Researcher: The target is an acylphosphatase from an uncultured Roseobacter species. The site is a mostly helical surface, bordered by loops and strands.

Target sequence: MTCGAILTLTGQLSAESALPWIHHRGQLLNLAGWVRREDDQTIRMALAGPEPLIEAMEIACSLGPGDVLVDTITRARHTFDEKPDTFVML

Starting minibinder, 69 residues: DEEERKRIPRRPRGGSGGNRYYIAIHLRERLKAFEELLEEAQEDPDFSDEDLELLRRAYIEFEEELAER

Predicted starting complex, target first:
Amino acid sequence: MTCGAILTLTGQLSAESALPWIHHRGQLLNLAGWVRREDDQTIRMALAGPEPLIEAMEIACSLGPGDVLVDTITRARHTFDEKPDTFVML
Amino acid sequence: DEEERKRIPRRPRGGSGGNRYYIAIHLRERLKAFEELLEEAQEDPDFSDEDLELLRRAYIEFEEELAER
């Protein structure tokens, strides 16, 4: 079953590597949607895919790359108007 | 798992994709959560072999990332 979710990471996330790292993980999991930096303390993503793969993304993102510190992660249900088929870095 | 956890859910709630919030947790507890997720997916007849392979690859990369820390 395909699910939709918004994940919001907060923390010390200014490292240049953070967005590419997250993008790579989403592609590994064949998830669709987008990821975008809100500011140096916030990254947000929207994910479409099977629930276990979204959960795996949550777990990976709670770690992040070695040069960031993720303090919190939140997840909210999200409904895509049109199902995405790629995972884009915005 | 039925009682409050201090910082860490035993596993992200996977039901209807309800809202959840948690504070980032110790790395070893994340690895254990990932292992449990993989075990559940292996036992789910409706979860495709292709998606299970993706989950296994993601687990391996996560484990390798932890080893580098």
């Amino acid at each position: 079953m395909t699910c939709g979710a918004i994940l919001t990471l907060t923390g010390q996330l200014s490292a240049e590597s953070a967005l590419p790292w997250i993008h790579h993980r989403g592609q590994l999991l064949n998830l669709a949607g987008w990821v975008r930096r809100e500011d140096d303390q916030t990254i947000r993503m929207a994910l479409a895919g099977p629930e276990p793969l979204i959960e795996a993304m949550e777990i990976a993102c709670s770690l992040g790359p070695g040069d960031v510190l993720v303090d919190t992660i939140t997840r909210a249900r999200h409904t895509f108007d049109e199902k995405p088929d790629t995972f884009v870095m915005l | 798992d039925e009682e409050e956890r201090k910082r860490i859910p035993r596993r992200p709630r996977g039901g209807s994709g309800g809202n959840r919030y948690y504070i980032a947790i110790h790395l070893r507890e994340r690895l254990k959560a990932f292992e449990e997720l993989l075990e559940e997916a292996q036992e789910d007849p409706d979860f495709s072999d292709e998606d299970l392979e993706l989950l296994r690859r993601a687990y391996i990369e996560f484990e390798e990332e932890l080893a580098e820390r």

Modeller: Every structure and outcome here is computed, so the verdicts reflect predictions about the interface and not measured affinities. Each mutant is made from and compared with the current lead, the best binder so far.

Researcher: Binder Gly14 lies in a loop, with no steady target contact. What does G14L do?

Modeller: Predicted affinity is essentially unchanged. Leucine finds no lasting partner either, and the starting design remains the current lead.

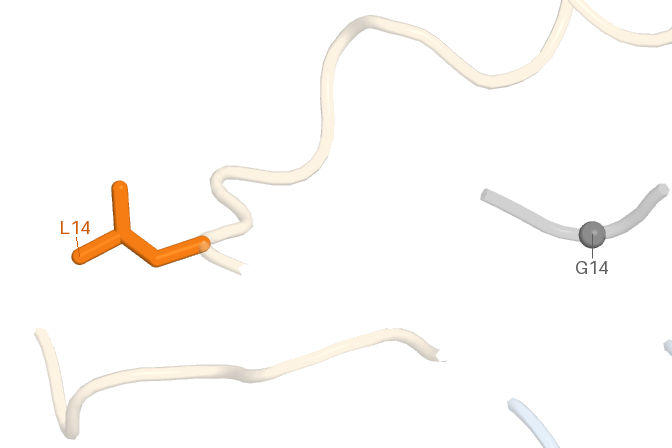
G14L, with the old residue gray and the new orange; target residues, otherwise blue, are too distant to appear. Here and below, any dashes link polar atoms that lie close in one sampled model; the text counts only contacts that most of the models share.

Researcher: Leu54, in the binder's second helix, rests against target Asn30 and Leu53. How does L54M fare?

Modeller: Computed binding drops sharply, and no reliable pose emerges. Branched leucine may fit here better than the longer, more flexible methionine.

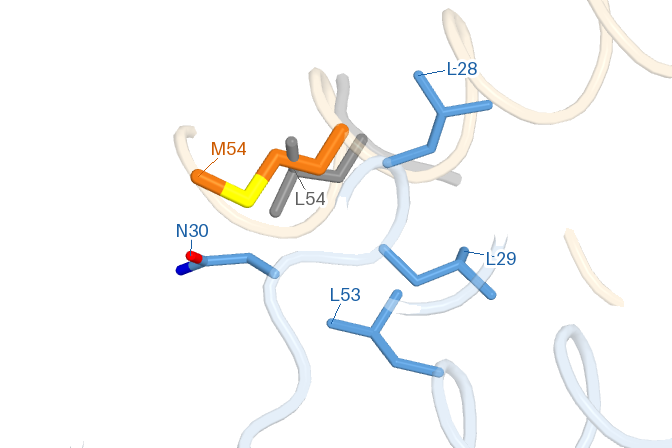
L54M with target Leu28, Leu29, Asn30 and Leu53.

Researcher: And R11P, at a binder loop arginine with no stable hold on the target?

Modeller: Predicted binding holds level. Proline stays out of contact too, and the swap is dropped.

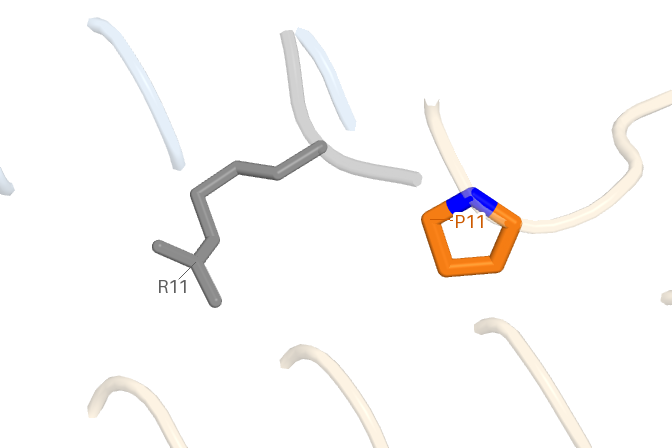
R11P, with no target residue near enough to draw.

Researcher: Arg20, in the binder's first helix, also lacks a steady partner. What about R20Y?

Modeller: Expected affinity stays about the same. Tyrosine hydrogen-bonds to target Glu58 and Arg75, lies against Arg75 and pairs with its backbone. However, binder Arg30 loses its hydrogen bond to target Ser62, which may offset those gains.

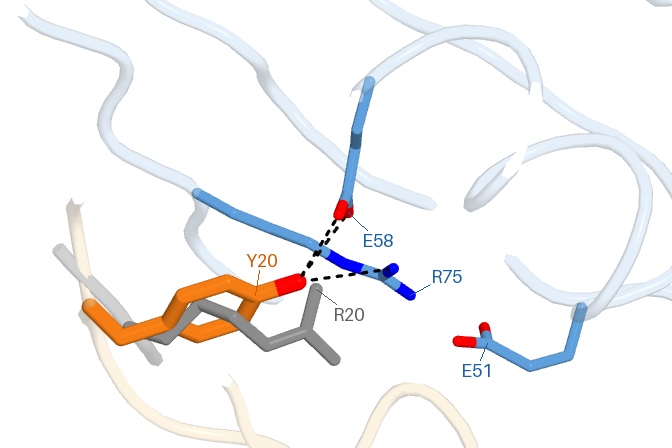
R20Y with target Glu51, Glu58 and Arg75.

Researcher: What does R20N do at that same unengaged arginine?

Modeller: Computed binding hardly moves. Asparagine makes no steady contact, although the pose shifts and binder Arg5 meets target Thr74. Arg20 stays.

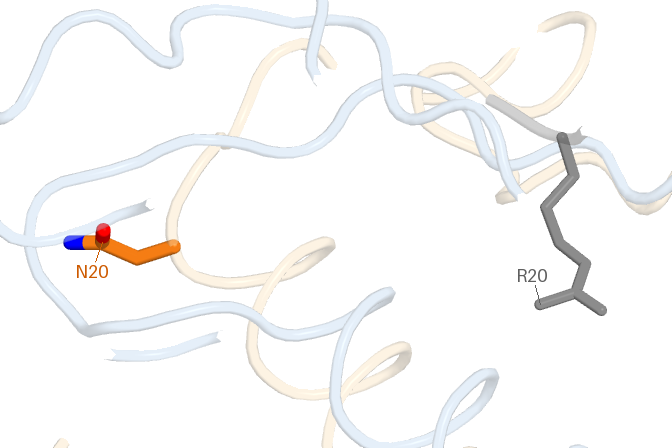
R20N, with no target residue in drawing range.

Researcher: Binder Gly17, in the first helix, has no regular target contact. How about G17A?

Modeller: The swap is predicted to be neutral. The pose shifts, but alanine remains unengaged, and its general preference for helices brings no evident benefit.

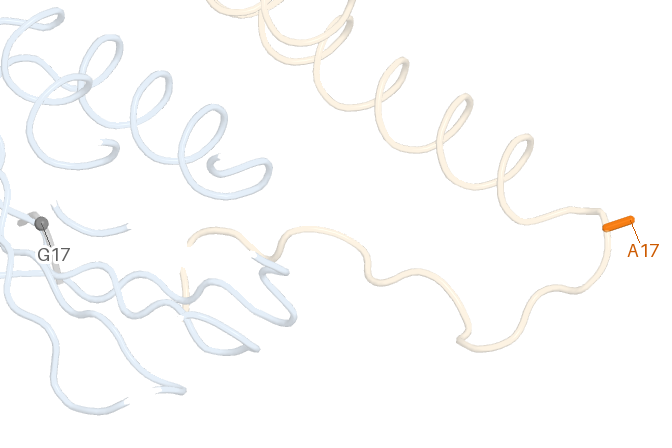
G17A, with no target residue close enough to show.

Researcher: Asp51, in the binder's second helix, lies against target Leu53. What happens with D51L?

Modeller: It is predicted to impair binding severely, leaving no trustworthy pose to inspect. Aspartate often stabilizes the start of a helix, so leucine might remove structural support, but that is conjecture.

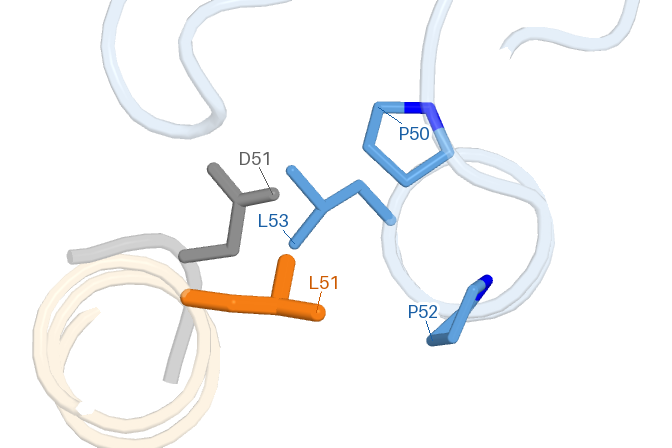
D51L with target Pro50, Pro52 and Leu53.

Researcher: And P12V, at a binder loop proline without a lasting target contact?

Modeller: Predicted affinity is much the same. Valine gains no steady partner, and binder Arg30 loses its packing against target Ser62 at no apparent cost. The starting design is still the current lead.

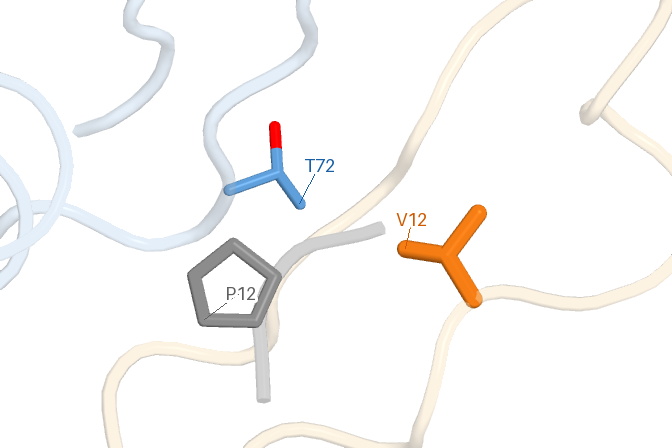
P12V with target Thr72.

Researcher: Ala58, in the binder's second helix, touches target Leu29. What does A58F do?

Modeller: Predicted affinity increases greatly, and this mutant becomes the current lead. Phenylalanine keeps target Leu29 and also reaches Arg25, Leu28, Ala56 and Ala60. The ring probably fills a largely hydrophobic hollow that alanine's methyl group leaves open. That seems to outweigh binder Phe62 losing target Ile59 as the pose shifts.

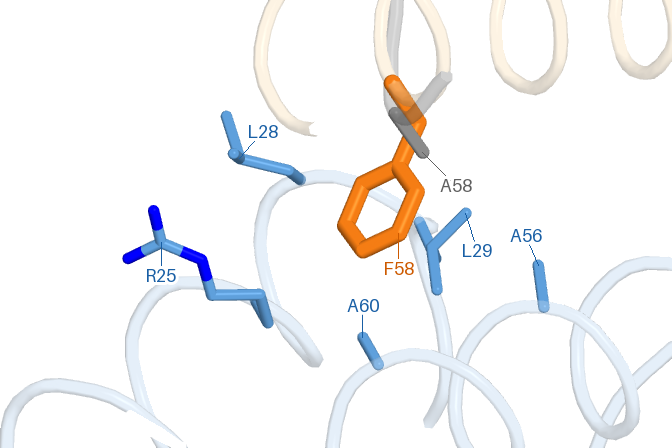
A58F with target Arg25, Leu28, Leu29, Ala56 and Ala60.

Researcher: Binder Gly14 still has no steady partner. How does G14L fare alongside Phe58?

Modeller: Computed binding is again about unchanged. Leucine does not engage the target, and glycine is retained.

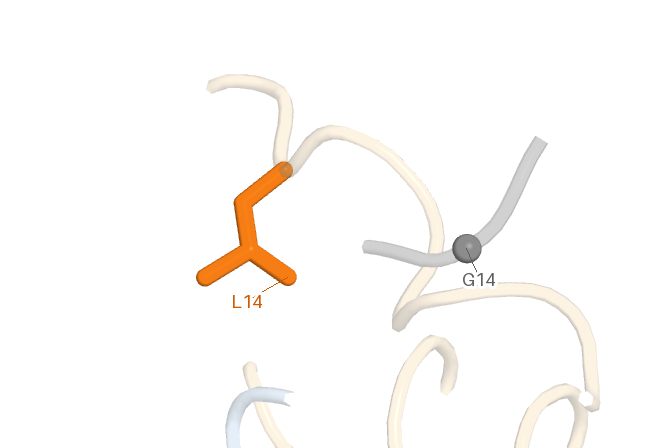
G14L, with no target residue nearby to draw.

Researcher: Arg30, in the binder's first helix, now lies against target Ile59 and hydrogen-bonds to Ser62. What about R30N?

Modeller: It is expected to reduce affinity. Asparagine keeps both interactions and adds a hydrogen bond to the target's Ile59 backbone, while binder His26 meets target Leu63 and binder Phe62 meets target Trp21. These contacts do not explain the decline.

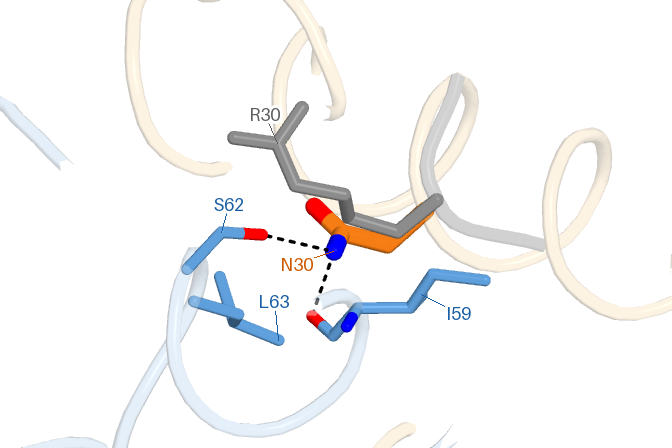
R30N with target Ile59, Ser62 and Leu63.

Researcher: Glu40, in the binder's first helix, makes no stable target contact. What comes of E40R?

Modeller: Computed binding goes up, so the current lead now carries A58F and E40R. Arginine forms a salt bridge with target Glu55, plausibly replacing an unfavorable negative charge with a complementary one. Farther away, binder Lys6 and Arg7 meet target Glu58 and Thr72 respectively, and binder Arg10 forms a salt bridge with target Asp71.

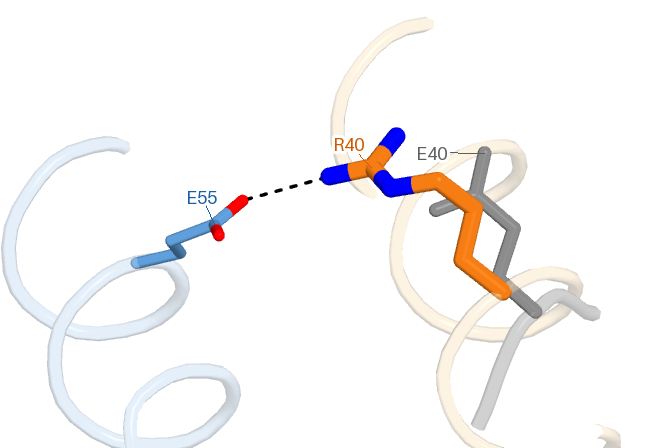
E40R with target Glu55.

Researcher: Phe62, in the binder's second helix, sits against target Ile59, Ala60 and Leu63 in this lead. How does F62L do?

Modeller: It is predicted to destabilize the complex greatly. Leucine keeps target Ala60 and picks up Trp21, but gives up Ile59 and Leu63, and binder Ala33 also loses target Ile59. Despite some new contacts elsewhere, the smaller side chain probably cannot cover this hydrophobic patch as the ring does.

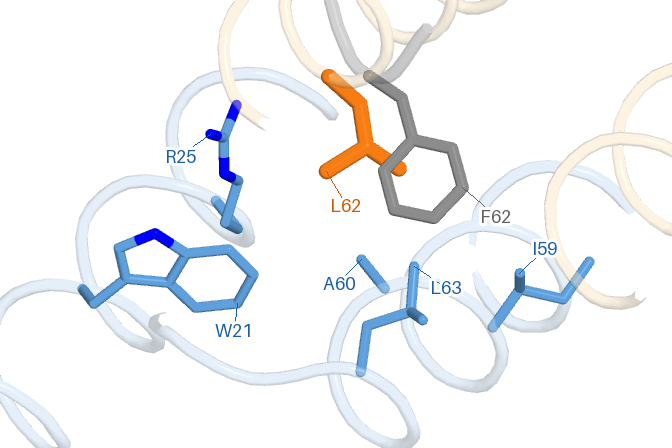
F62L with target Trp21, Arg25, Ile59, Ala60 and Leu63.

Researcher: Binder Arg40 pairs with target Glu55. What does R40L do?

Modeller: Predicted affinity decreases. Leucine has no steady target contact, and binder Ala41 loses target Pro52, among other losses. This supports the idea that arginine helps through its salt bridge, beyond simply removing glutamate.

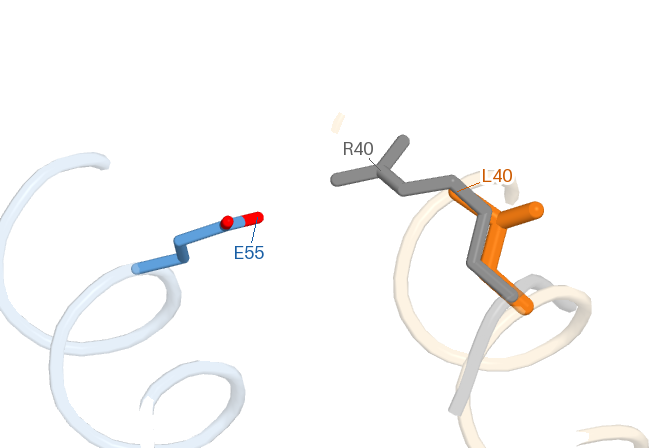
R40L with target Glu55.

Researcher: Binder Asp51 still touches target Leu53. What about D51W?

Modeller: Computed binding falls steeply. Tryptophan contacts target Pro50 and Leu53, and binder Glu61 gains interactions including a salt bridge with target Arg25. But binder Phe47 loses target Pro50, and binder Ala41 loses target Pro52. The ring may crowd its neighbors, though leucine's similar outcome suggests that losing the small, charged aspartate is the shared problem.

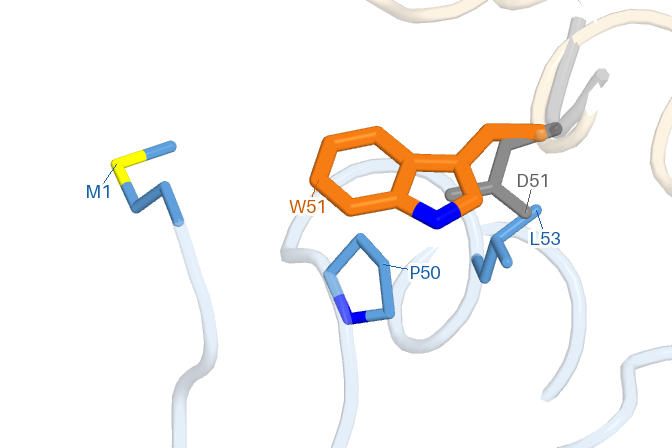
D51W with target Met1, Pro50 and Leu53.

Researcher: Phe47, in the loop between the binder's helices, nestles against target Pro50, Pro52 and Leu53. How does F47Y fare?

Modeller: It is expected to reduce affinity substantially. Of those partners, tyrosine keeps only Pro52, and contacts rearrange elsewhere. Its added hydroxyl probably fits poorly against this nonpolar surface, where burying a polar group would be costly.

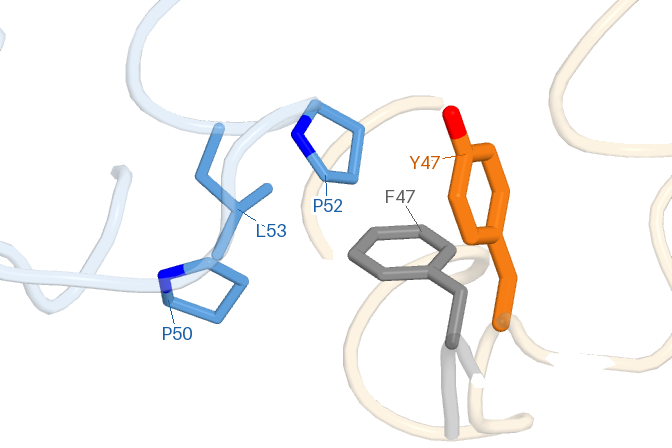
F47Y with target Pro50, Pro52 and Leu53.

Researcher: Binder Arg30 still contacts target Ile59 and Ser62. What does R30N do with Arg40 present?

Modeller: Predicted affinity decreases again, this time by a lot. Asparagine keeps the hydrogen bond to target Ser62 but loses Ile59. The binder's opening strand also sheds contacts, and its Arg5 approaches the like-charged target Arg75. Arginine's reach or charge may matter in both backgrounds, since keeping the hydrogen bond suffices in neither.

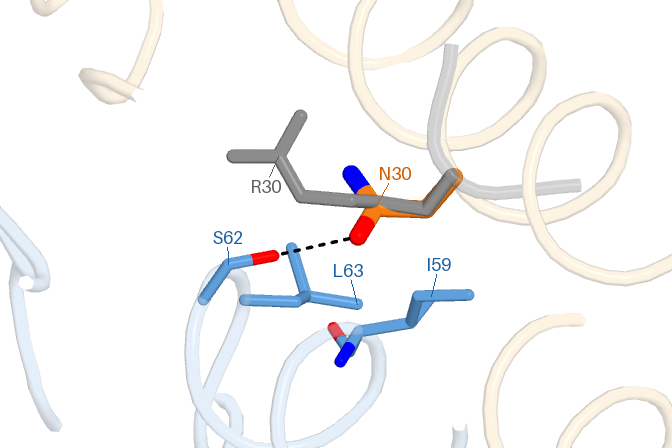
R30N beside target Ile59, Ser62 and Leu63.

Researcher: Ala33, in the binder's first helix, touches target Ile59. What about A33M?

Modeller: Computed binding stays level, so alanine remains. Methionine reaches only the same Ile59, suggesting that the extra length adds little. The salt bridge from binder Arg10 to target Asp71 and some strand contacts disappear without evident penalty.

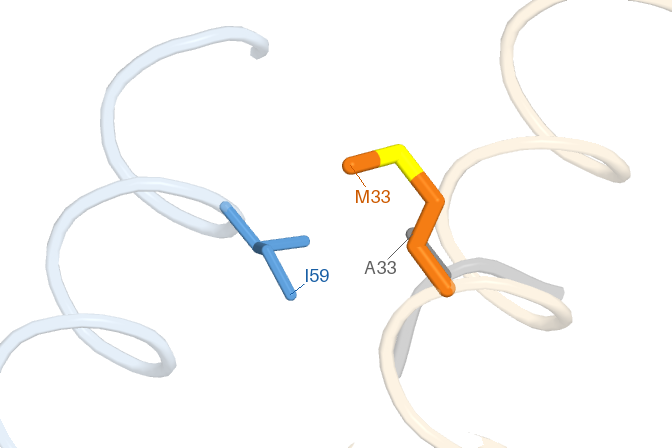
A33M with target Ile59.

Researcher: Glu4, in the binder's strand, only grazes target Arg75. What does E4D do?

Modeller: No appreciable change in affinity is predicted, and the swap is not kept. Aspartate has the same charge and likewise just brushes Arg75. Binder Lys6, Arg7 and Ala41 lose contacts, apparently dispensable ones.

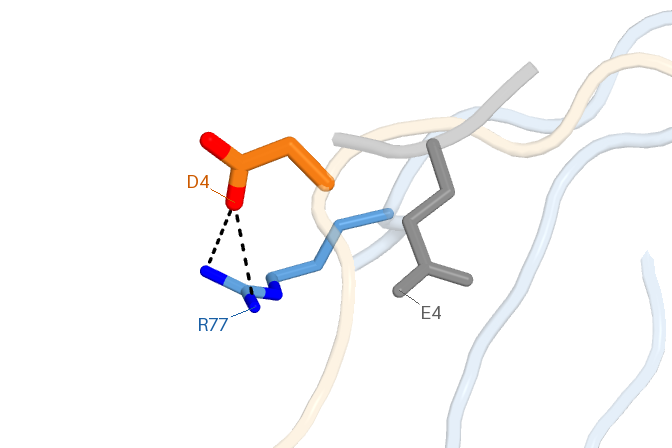
E4D with target Arg77.

Researcher: Which design comes out best overall?

Modeller: The one carrying A58F and E40R, predicted to bind far better than the starting design.

Its sequence: DEEERKRIPRRPRGGSGGNRYYIAIHLRERLKAFEELLERAQEDPDFSDEDLELLRRFYIEFEEELAER

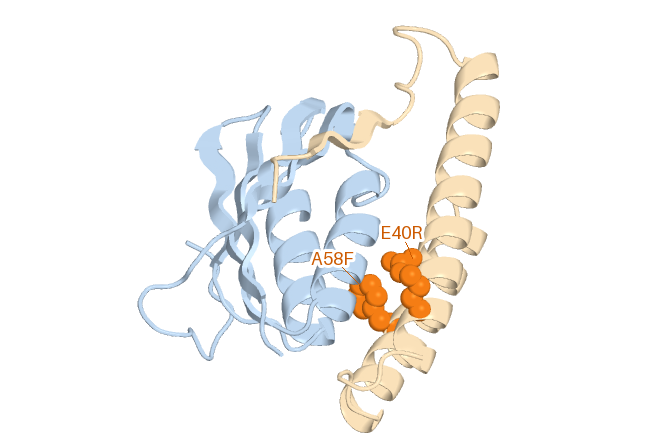
The final complex, with the target pale blue, the binder pale orange, and the A58F and E40R side chains as orange spheres.

Researcher: What does this target want from a binder?

Modeller: The predictions favor hydrophobic coverage of its helical face. That means binder Phe58 between target Leu28, Leu29, Ala56 and Ala60, binder Phe62 over target Ile59 and Leu63, and binder Phe47 against target Pro50, Pro52 and Leu53. Binder Leu27, Phe34, Leu37, Leu55 and Leu66 extend this surface, although no swap tests them.

Around that core, they favor arginine at binder position 40 opposite target Glu55, arginine at 30 beside target Ser62, and keeping the binder's Asp51 and Leu54. They disfavor shrinking Phe62 to leucine, adding a hydroxyl to Phe47, and placing asparagine at 30, methionine at 54 or bulky hydrophobic residues at 51. The swaps at binder positions 4 through 20 make little predicted difference. New contacts alone are a poor guide: the predicted gains come from side chains that appear to match the target's shape or charge while preserving most of the surrounding packing.